# Edits to an antibody Fv modelled against a molybdopterin synthase sulfur carrier subunit

The target is the molybdopterin synthase sulfur carrier subunit from Agaricomycetes, or possibly one domain of it.

Target sequence (residues cited without a prefix): MSTSAPPEITVLYFAAASTATGLTVERVPLPSGEPLPLTSLADLLVSRHPKTNLDKVLLSSQWSVDADMVDEPEKVVLKGGEEVAVICPVSGG

Starting Fv (heavy chain H:, light chain L:, each numbered sequentially): VH: QVQLVQSGAEVKKPGASVKVSCKAFGYTFLDDLIHWVRQAPGQGLEWVGWIFPGDGPTRYAQKFQGRVTMTRDTSISTAYMELSRLRSDDTAVYYCARSGLFSLYKQISWGQGTMVTVSS VL: DIQMTQSPSSVSASVGDRVTIACQASQYIRHALNWYQQRPGKAPQLLIYKASNLQSGVPSRFSGSGSGTDFTLTINSLQPEDFATYYCQQFLLVASTFGGGTKLEIK

Predicted starting complex, target first:
Amino acid sequence: MSTSAPPEITVLYFAAASTATGLTVERVPLPSGEPLPLTSLADLLVSRHPKTNLDKVLLSSQWSVDADMVDEPEKVVLKGGEEVAVICPVSGG
Amino acid sequence: QVQLVQSGAEVKKPGASVKVSCKAFGYTFLDDLIHWVRQAPGQGLEWVGWIFPGDGPTRYAQKFQGRVTMTRDTSISTAYMELSRLRSDDTAVYYCARSGLFSLYKQISWGQGTMVTVSS
Amino acid sequence: DIQMTQSPSSVSASVGDRVTIACQASQYIRHALNWYQQRPGKAPQLLIYKASNLQSGVPSRFSGSGSGTDFTLTINSLQPEDFATYYCQQFLLVASTFGGGTKLEIK
């Protein structure tokens, strides 16, 4: 019926993540069009930005999905259309 | 206790620019977003954009891309919105509003609004 | 950008009435929607966050429901202070959008 592009998410980069990628926002197609566990997103983003320190930045970062801070990434699956922010630890807390 | 205090009303001619300020009190200015929202007389609310004062990233509504610039001065906890090439349909009350960066529904606070009138 | 279609644009009602206001998103936004009340000459005030959560200090006669694309604000047993304009807002970081507003007037 309709042809459609693979589902995508929108990733927003702040602070060190923005510096590492050179981007403030990136649209990321989901591999094979399949739902992606949030715990797999870091490796996907690193693969899109080789030869950067993004891998190290993401080790110390947290996620926000659709404007909610994620406490348990293992319970989140991305299906397309989500807005994901890379969050550095905030000072003061 | 949180308070956003905006600069006073402005009257401008078409083609000019206006810069509205929003000074923040009662919270850590660097940690939350500042949104700008306008409302023409008798009309609804229209989102203009946001700035993150921490490291300065911005997002603007497509309608304003190329005419709006949002900045901040962290030493005085103040955000600014500058709109250029003004026309009469830019006449509106301009609000700043605070929200949490990573939980946008949290910590919502509004400034009192700044009337900007554009007339010949 | 995501369009937010709010209806009705105005409604006349009496104290004690029940009023329902609708808001529809042009794309799926899950529950990323707030409701605001605005009195004339004042900044908007948050009523409902994340589609259905009552903001602290807001009377329980206000309630929100919906998810995905279709959302509803309900006001039970209208009070004189409820006559104001109501807006929905989708609040994604990429871009935010408000509905056109619903003016609630005394009949």

All structures and effects on binding described here come from calculation, not from measurement.

Step 1. L:L93M, in CDR-L3, gives a poorer predicted binder than the starting design and is dropped. The leucine rests against L12 and E83 and hydrogen-bonds to E83 through its backbone, whereas the methionine variant cannot be placed reliably. Both side chains are hydrophobic, which suggests that shape also matters at this site.

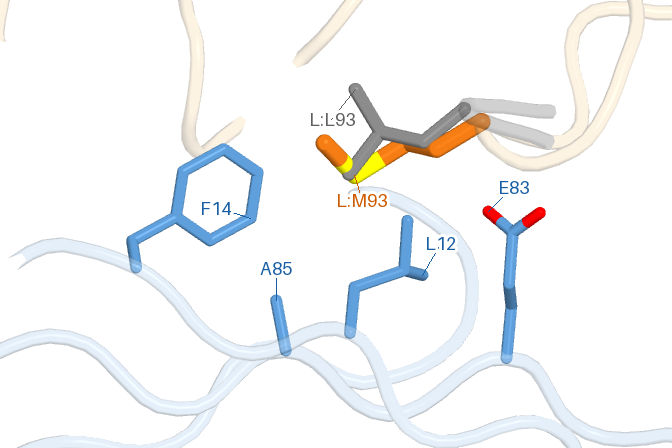
L:L93M near target L12, F14 and E83, with the old side chain in gray, the new one in orange and target residues in blue. The close-ups each come from a single predicted structure, whose polar contacts are dashed; the text counts only contacts that most of the models share.

Step 2. H:D31Q, in CDR-H1, leaves predicted binding about the same, so the starting design stands. Neither aspartate nor glutamine holds a lasting contact with the target, which may be why removing the charge matters little here. Elsewhere, H:Y105 gains a contact with A67 and L:V94 loses one with T10.

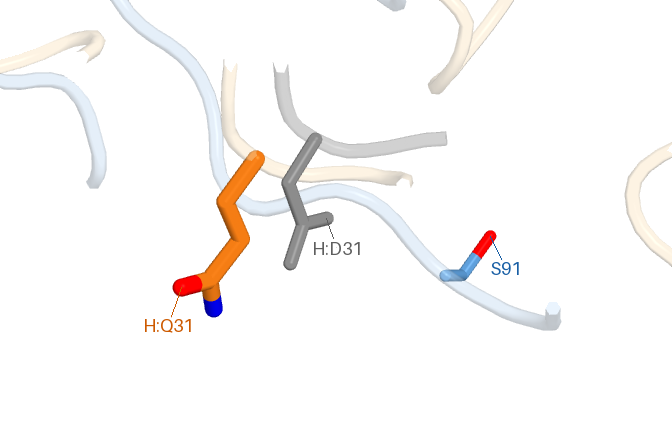
H:D31Q, shown with target S91.

Step 3. The CDR-H3 pair H:L101E and H:L104Y is strongly disfavored by the calculation and is not kept. H:L101 originally lies against F14 and H:L104 against A67, while the variant has no dependable binding mode. A carboxylate beside a phenyl ring could be costly to desolvate, and tyrosine could crowd A67, but the two effects cannot be separated.

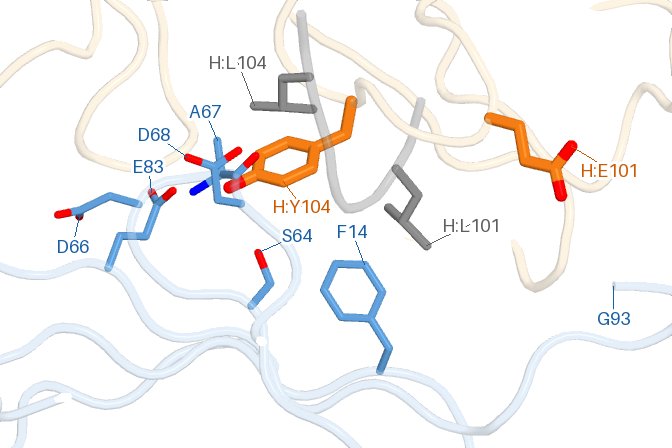
H:L101E and H:L104Y, superimposed on the earlier design's pose, near target F14, D66, A67 and D68.

Step 4. H:F102R in CDR-H3 and L:A32L in CDR-L1 together make a better predicted binder, which becomes the best design so far. The phenylalanine makes nonpolar contacts with F14, M69 and I87. The arginine stays against M69, adds a main-chain hydrogen bond with its backbone, and hydrogen-bonds to Q62. L:L32 reaches D66, where alanine has no persistent contact. In addition, L:R30 gains a hydrogen bond to the G81 backbone and L:V94 loses T10. Arginine plausibly suits this border between nonpolar and polar surface, and leucine may fill a gap, but the gain belongs to the pair.

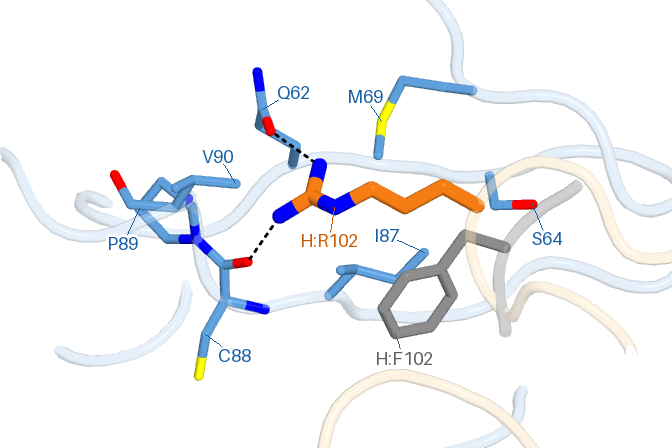
H:F102R among target Q62, M69, I87 and C88.

Step 5. With L:R30L in CDR-L1, the Fv is a much poorer predicted binder than the best design so far, and the arginine stays. L:R30 forms a salt bridge with D66 and a hydrogen bond to the G81 backbone. A leucine side chain can make neither, which probably explains why the variant finds no well-defined position on the target.

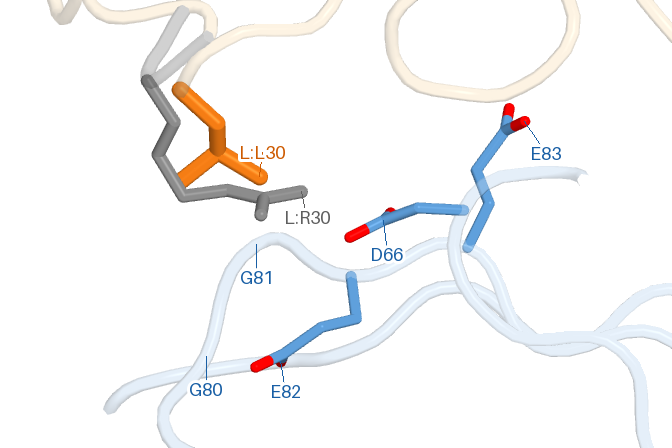
L:R30L, overlaid on the earlier design's pose, with target D66, G81, E82 and E83.

Step 6. The calculation strongly disfavors H:R59K, in CDR-H2, and the edit is discarded. The arginine only grazes V25, yet the lysine variant cannot be positioned with confidence. Charge is preserved, and so slight a contact does not explain so large a loss.

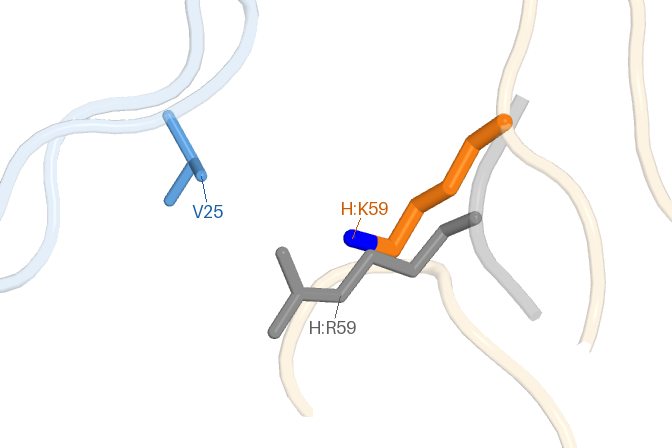
H:R59K, shown with target V25.

Step 7. H:S99D in CDR-H3 with L:L92E in CDR-L3 is favored by the calculation, and both edits are carried forward. Position H:99 has no stable target contact before or after. L:E92 lies against E83 as the leucine does, but brings two negative charges close together, which is normally unfavorable. Farther away, H:D31 gains hydrogen bonds to S91 and its backbone, and H:R102 gains a contact with V90 while losing its main-chain bond to M69. The benefit may therefore be indirect, and it cannot be assigned to either edit.

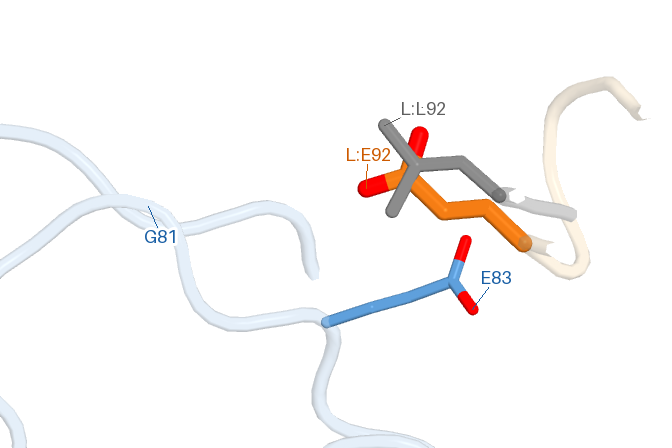
L:L92E beside target G81 and E83.

Step 8. Combining H:L101V and H:K106R in CDR-H3 yields a much poorer predicted binder, so neither is retained. In the best design so far, H:L101 touches F14 and I87, and H:K106 forms a salt bridge with D68. The variant gives no trustworthy model of the complex. Although both edits are conservative, valine may be too short for the hydrophobic patch, or the larger arginine may fit poorly beside D68.

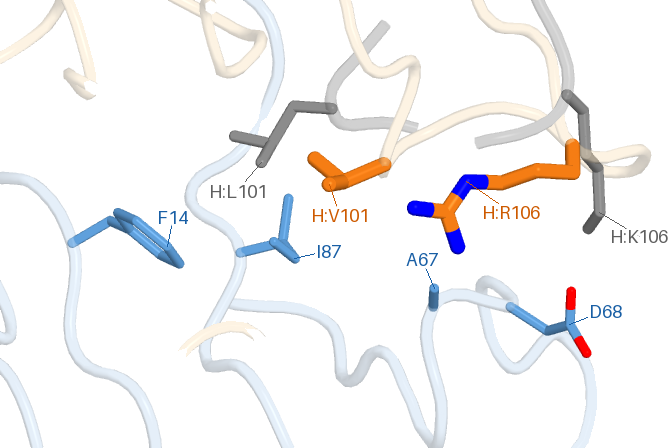
H:L101V and H:K106R with target F14, A67, D68 and I87.

Step 9. H:F52Y in CDR-H2 with L:L93D in CDR-L3 is heavily disfavored and is set aside. Beforehand, H:F52 contacts F14, and L:L93 sits against L12, F14 and E83, with its backbone bonded to E83. Afterwards, the placement of the Fv is uncertain. Aspartate would put a charge between hydrophobic residues and another carboxylate, a likely penalty, though the tyrosine hydroxyl may also contribute.

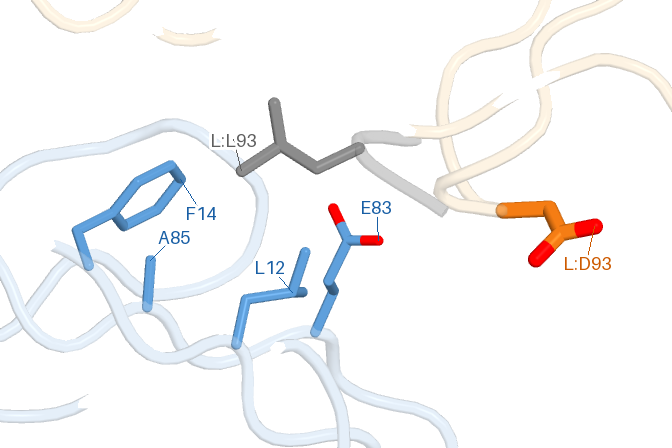
L:L93D, superimposed on the earlier design's pose, near target L12, F14 and E83.

Step 10. H:R59K paired with L:L93I makes a far poorer predicted binder, and the step 7 design stands. H:R59 by now rests on V25, a contact that lysine does not maintain. Isoleucine keeps L12 and the backbone bond to E83 but loses the packing against F14 and E83. L:V94 also loses its backbone bond to E83, while H:F52 gains A15 and H:P57 gains T24. Because H:R59K alone is strongly disfavored in step 6, the isoleucine's share of the loss is unclear.

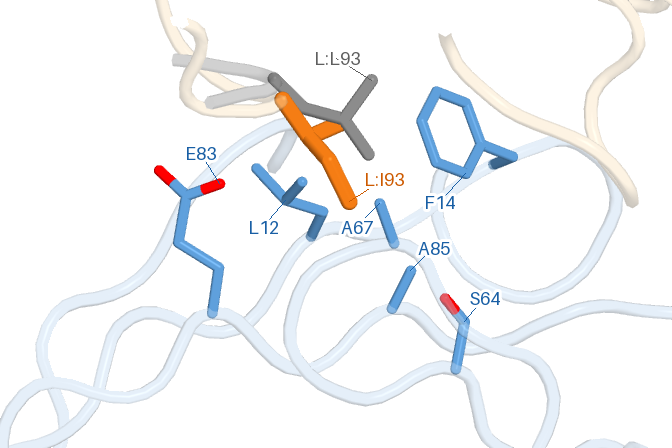
L:L93I among target L12, F14, E83 and A85.

Step 11. L:E92S, in CDR-L3, produces a better predicted binder and joins the best design so far. Glutamate holds its negative charge next to E83, whereas serine hydrogen-bonds to that residue. Replacing repulsion with a small, neutral donor is the likely source of the gain. Around it, H:W50 picks up T24 and H:K106 bonds to the A67 backbone, while L:L93 gives up its packing against F14 and E83, and L:V94 loses L12.

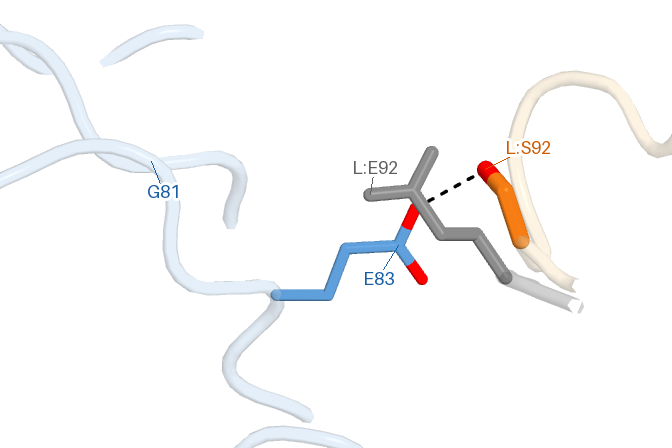
L:E92S beside target G81 and E83.

Step 12. H:P57G in CDR-H2 with L:V94T in CDR-L3 is neither favored nor disfavored, and the pair is not adopted. Proline and glycine both merely brush T24. The valine has marginal contact with T10, V25 and E83, and the threonine with T10 and E83. Such light contacts are consistent with little change, although opposing effects could also cancel.

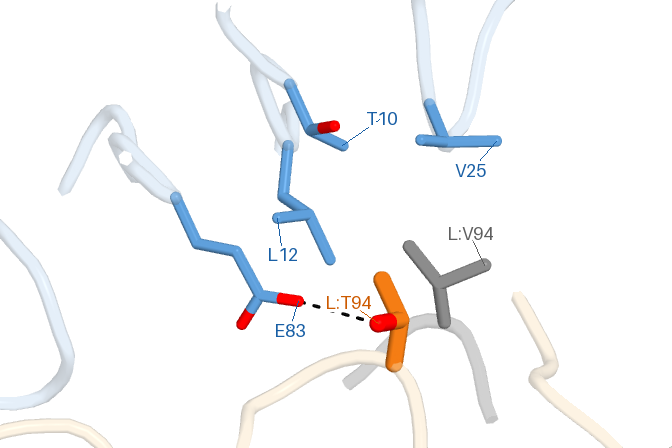
L:V94T with target T10, L12, V25 and E83.

Step 13. H:G100S in CDR-H3, together with L:V94T, gives a poorer predicted binder and is dropped. Neither glycine nor serine at H:100 engages the target consistently. The threonine now hydrogen-bonds to E83, which valine only skims. The contacts do not account for the decline, and this step alone cannot show which edit causes it.

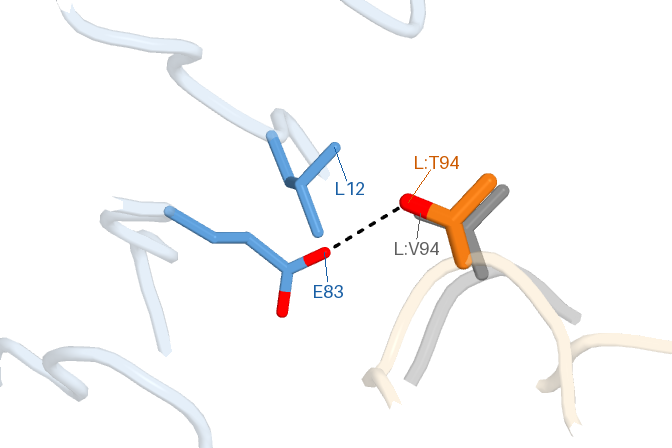
L:V94T near target L12 and E83, with the earlier binder overlaid on the new pose.

Step 14. After H:S103K, in CDR-H3, predicted binding is essentially unchanged, and the serine is kept. Neither side chain makes a sustained target contact. The position presumably has room for a longer, charged residue, even though both its neighbors in the loop touch the target.

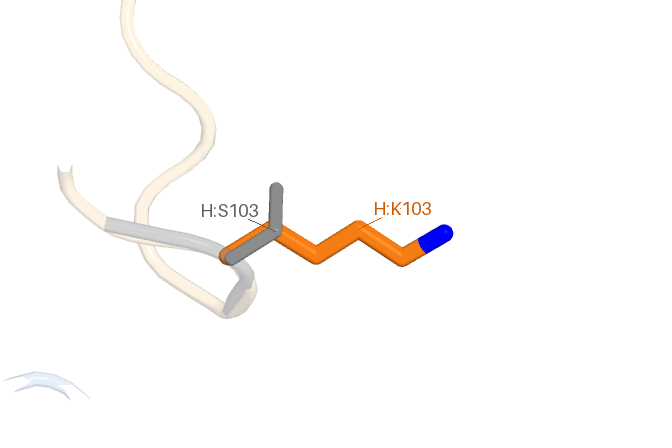
H:S103K, with no target residue near enough to be drawn.

Step 15. On its own, L:V94T is disfavored by the calculation, so valine remains. The threonine again forms a hydrogen bond to E83 in place of valine's faint contacts with T10, V25 and E83. That bond may not repay the cost of taking the polar groups out of water. This edit could account for the loss in step 13, and the neutral result in step 12 comes with H:P57G and without the bond.

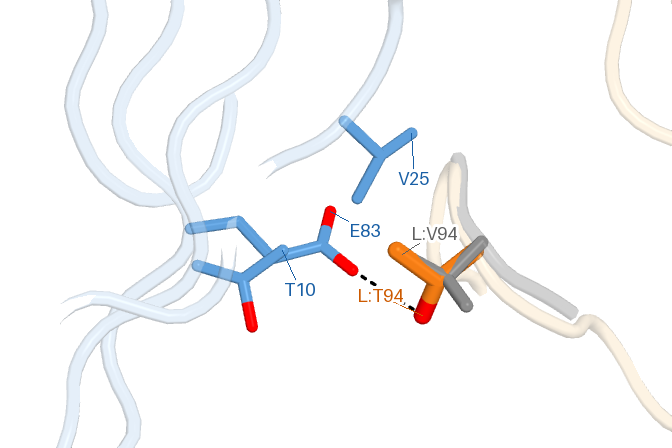
L:V94T with target T10, V25 and E83.

Step 16. The Fv carrying H:K106F in CDR-H3 and L:V94T is a much poorer predicted binder and is discarded. Lysine supplies a salt bridge to D68 and a hydrogen bond to the A67 backbone, while phenylalanine only leans on A67. The threonine again bonds to E83. H:L30 gains V90, but H:W50 loses T24, H:R102 its bond to Q62, and H:L104 its contact with A67. The drop exceeds that for L:V94T alone, suggesting that the lysine's polar interactions matter.

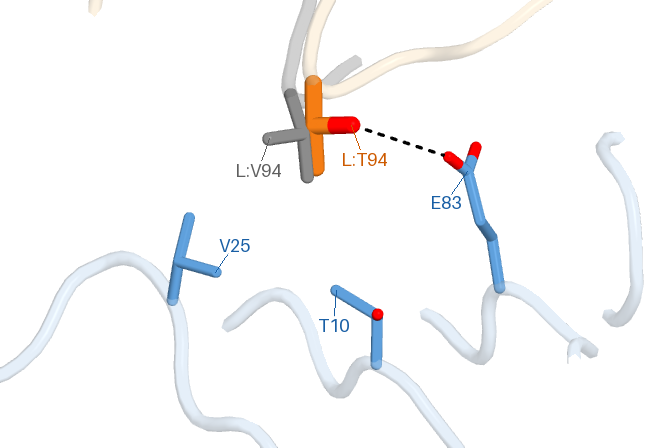
L:V94T, drawn alongside target T10, V25 and E83.

Step 17. H:L101P, in CDR-H3, is strongly disfavored and is not kept. Leucine spans F14 and I87, but proline reaches only I87. The adjacent H:R102 loses Q62 and M69, and H:W50 loses T24, while H:Y105 gains A67 and L:R30 gains E82. Proline's short side chain and constrained backbone probably both weaken the hydrophobic contact and disturb the loop.

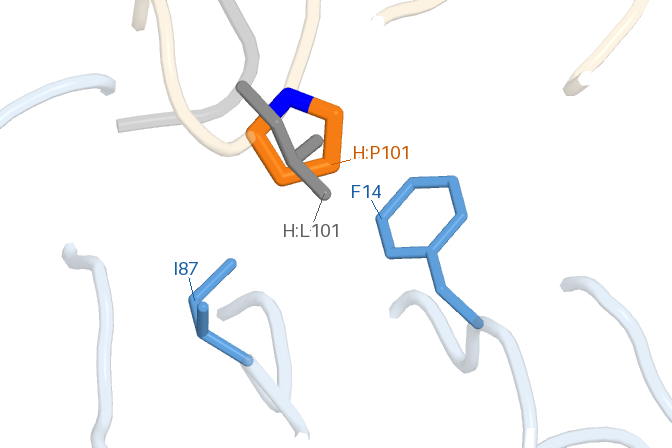
H:L101P beside target F14 and I87.

The best design overall is that of step 11, which differs from the start by H:S99D, H:F102R, L:A32L and L:L92S. It is a far better predicted binder than the starting Fv, and its interface is modelled with moderate confidence.

Final sequence: VH: QVQLVQSGAEVKKPGASVKVSCKAFGYTFLDDLIHWVRQAPGQGLEWVGWIFPGDGPTRYAQKFQGRVTMTRDTSISTAYMELSRLRSDDTAVYYCARDGLRSLYKQISWGQGTMVTVSS VL: DIQMTQSPSSVSASVGDRVTIACQASQYIRHLLNWYQQRPGKAPQLLIYKASNLQSGVPSRFSGSGSGTDFTLTINSLQPEDFATYYCQQFSLVASTFGGGTKLEIK

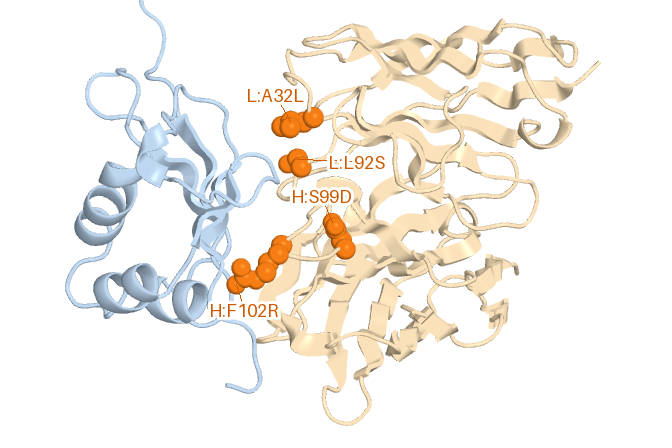
The whole final complex, with the target in pale blue, the binder in pale orange and the side chains that differ from the start as orange spheres.

Against this target, the predictions favor nonpolar side chains over L12, F14 and I87. The aromatic H:W50 and H:F52 meet F14, H:L101 bridges F14 and I87, and L:L93 covers L12 while bonding to E83 through its backbone. Leucine is preferred at both H:101 and L:93, as every variant replacing either fares worse, although only H:L101P and L:L93M are tested alone.

The acidic surface favors positive charges and hydrogen-bond donors: L:R30 at D66, H:K106 and L:K50 at D68, and serine rather than glutamate at L:92, next to E83. L:L32 and H:L104 add packing against D66 and A67, respectively. At H:102, arginine, favored jointly with L:L32, lies along M69 and I87 and bonds to Q62 and the C88 backbone. H:D55 and H:D31 add hydrogen bonds to the A15 backbone and to S91, respectively, whereas H:D99 has no demonstrated role of its own.

The predictions argue against trading the salt-bridging residues for hydrophobic ones, putting acids on the nonpolar patch, or introducing proline at H:101. They also disfavor some mild-looking changes: lysine at H:59, despite its conserved charge, and threonine at L:94, despite the hydrogen bond it can add.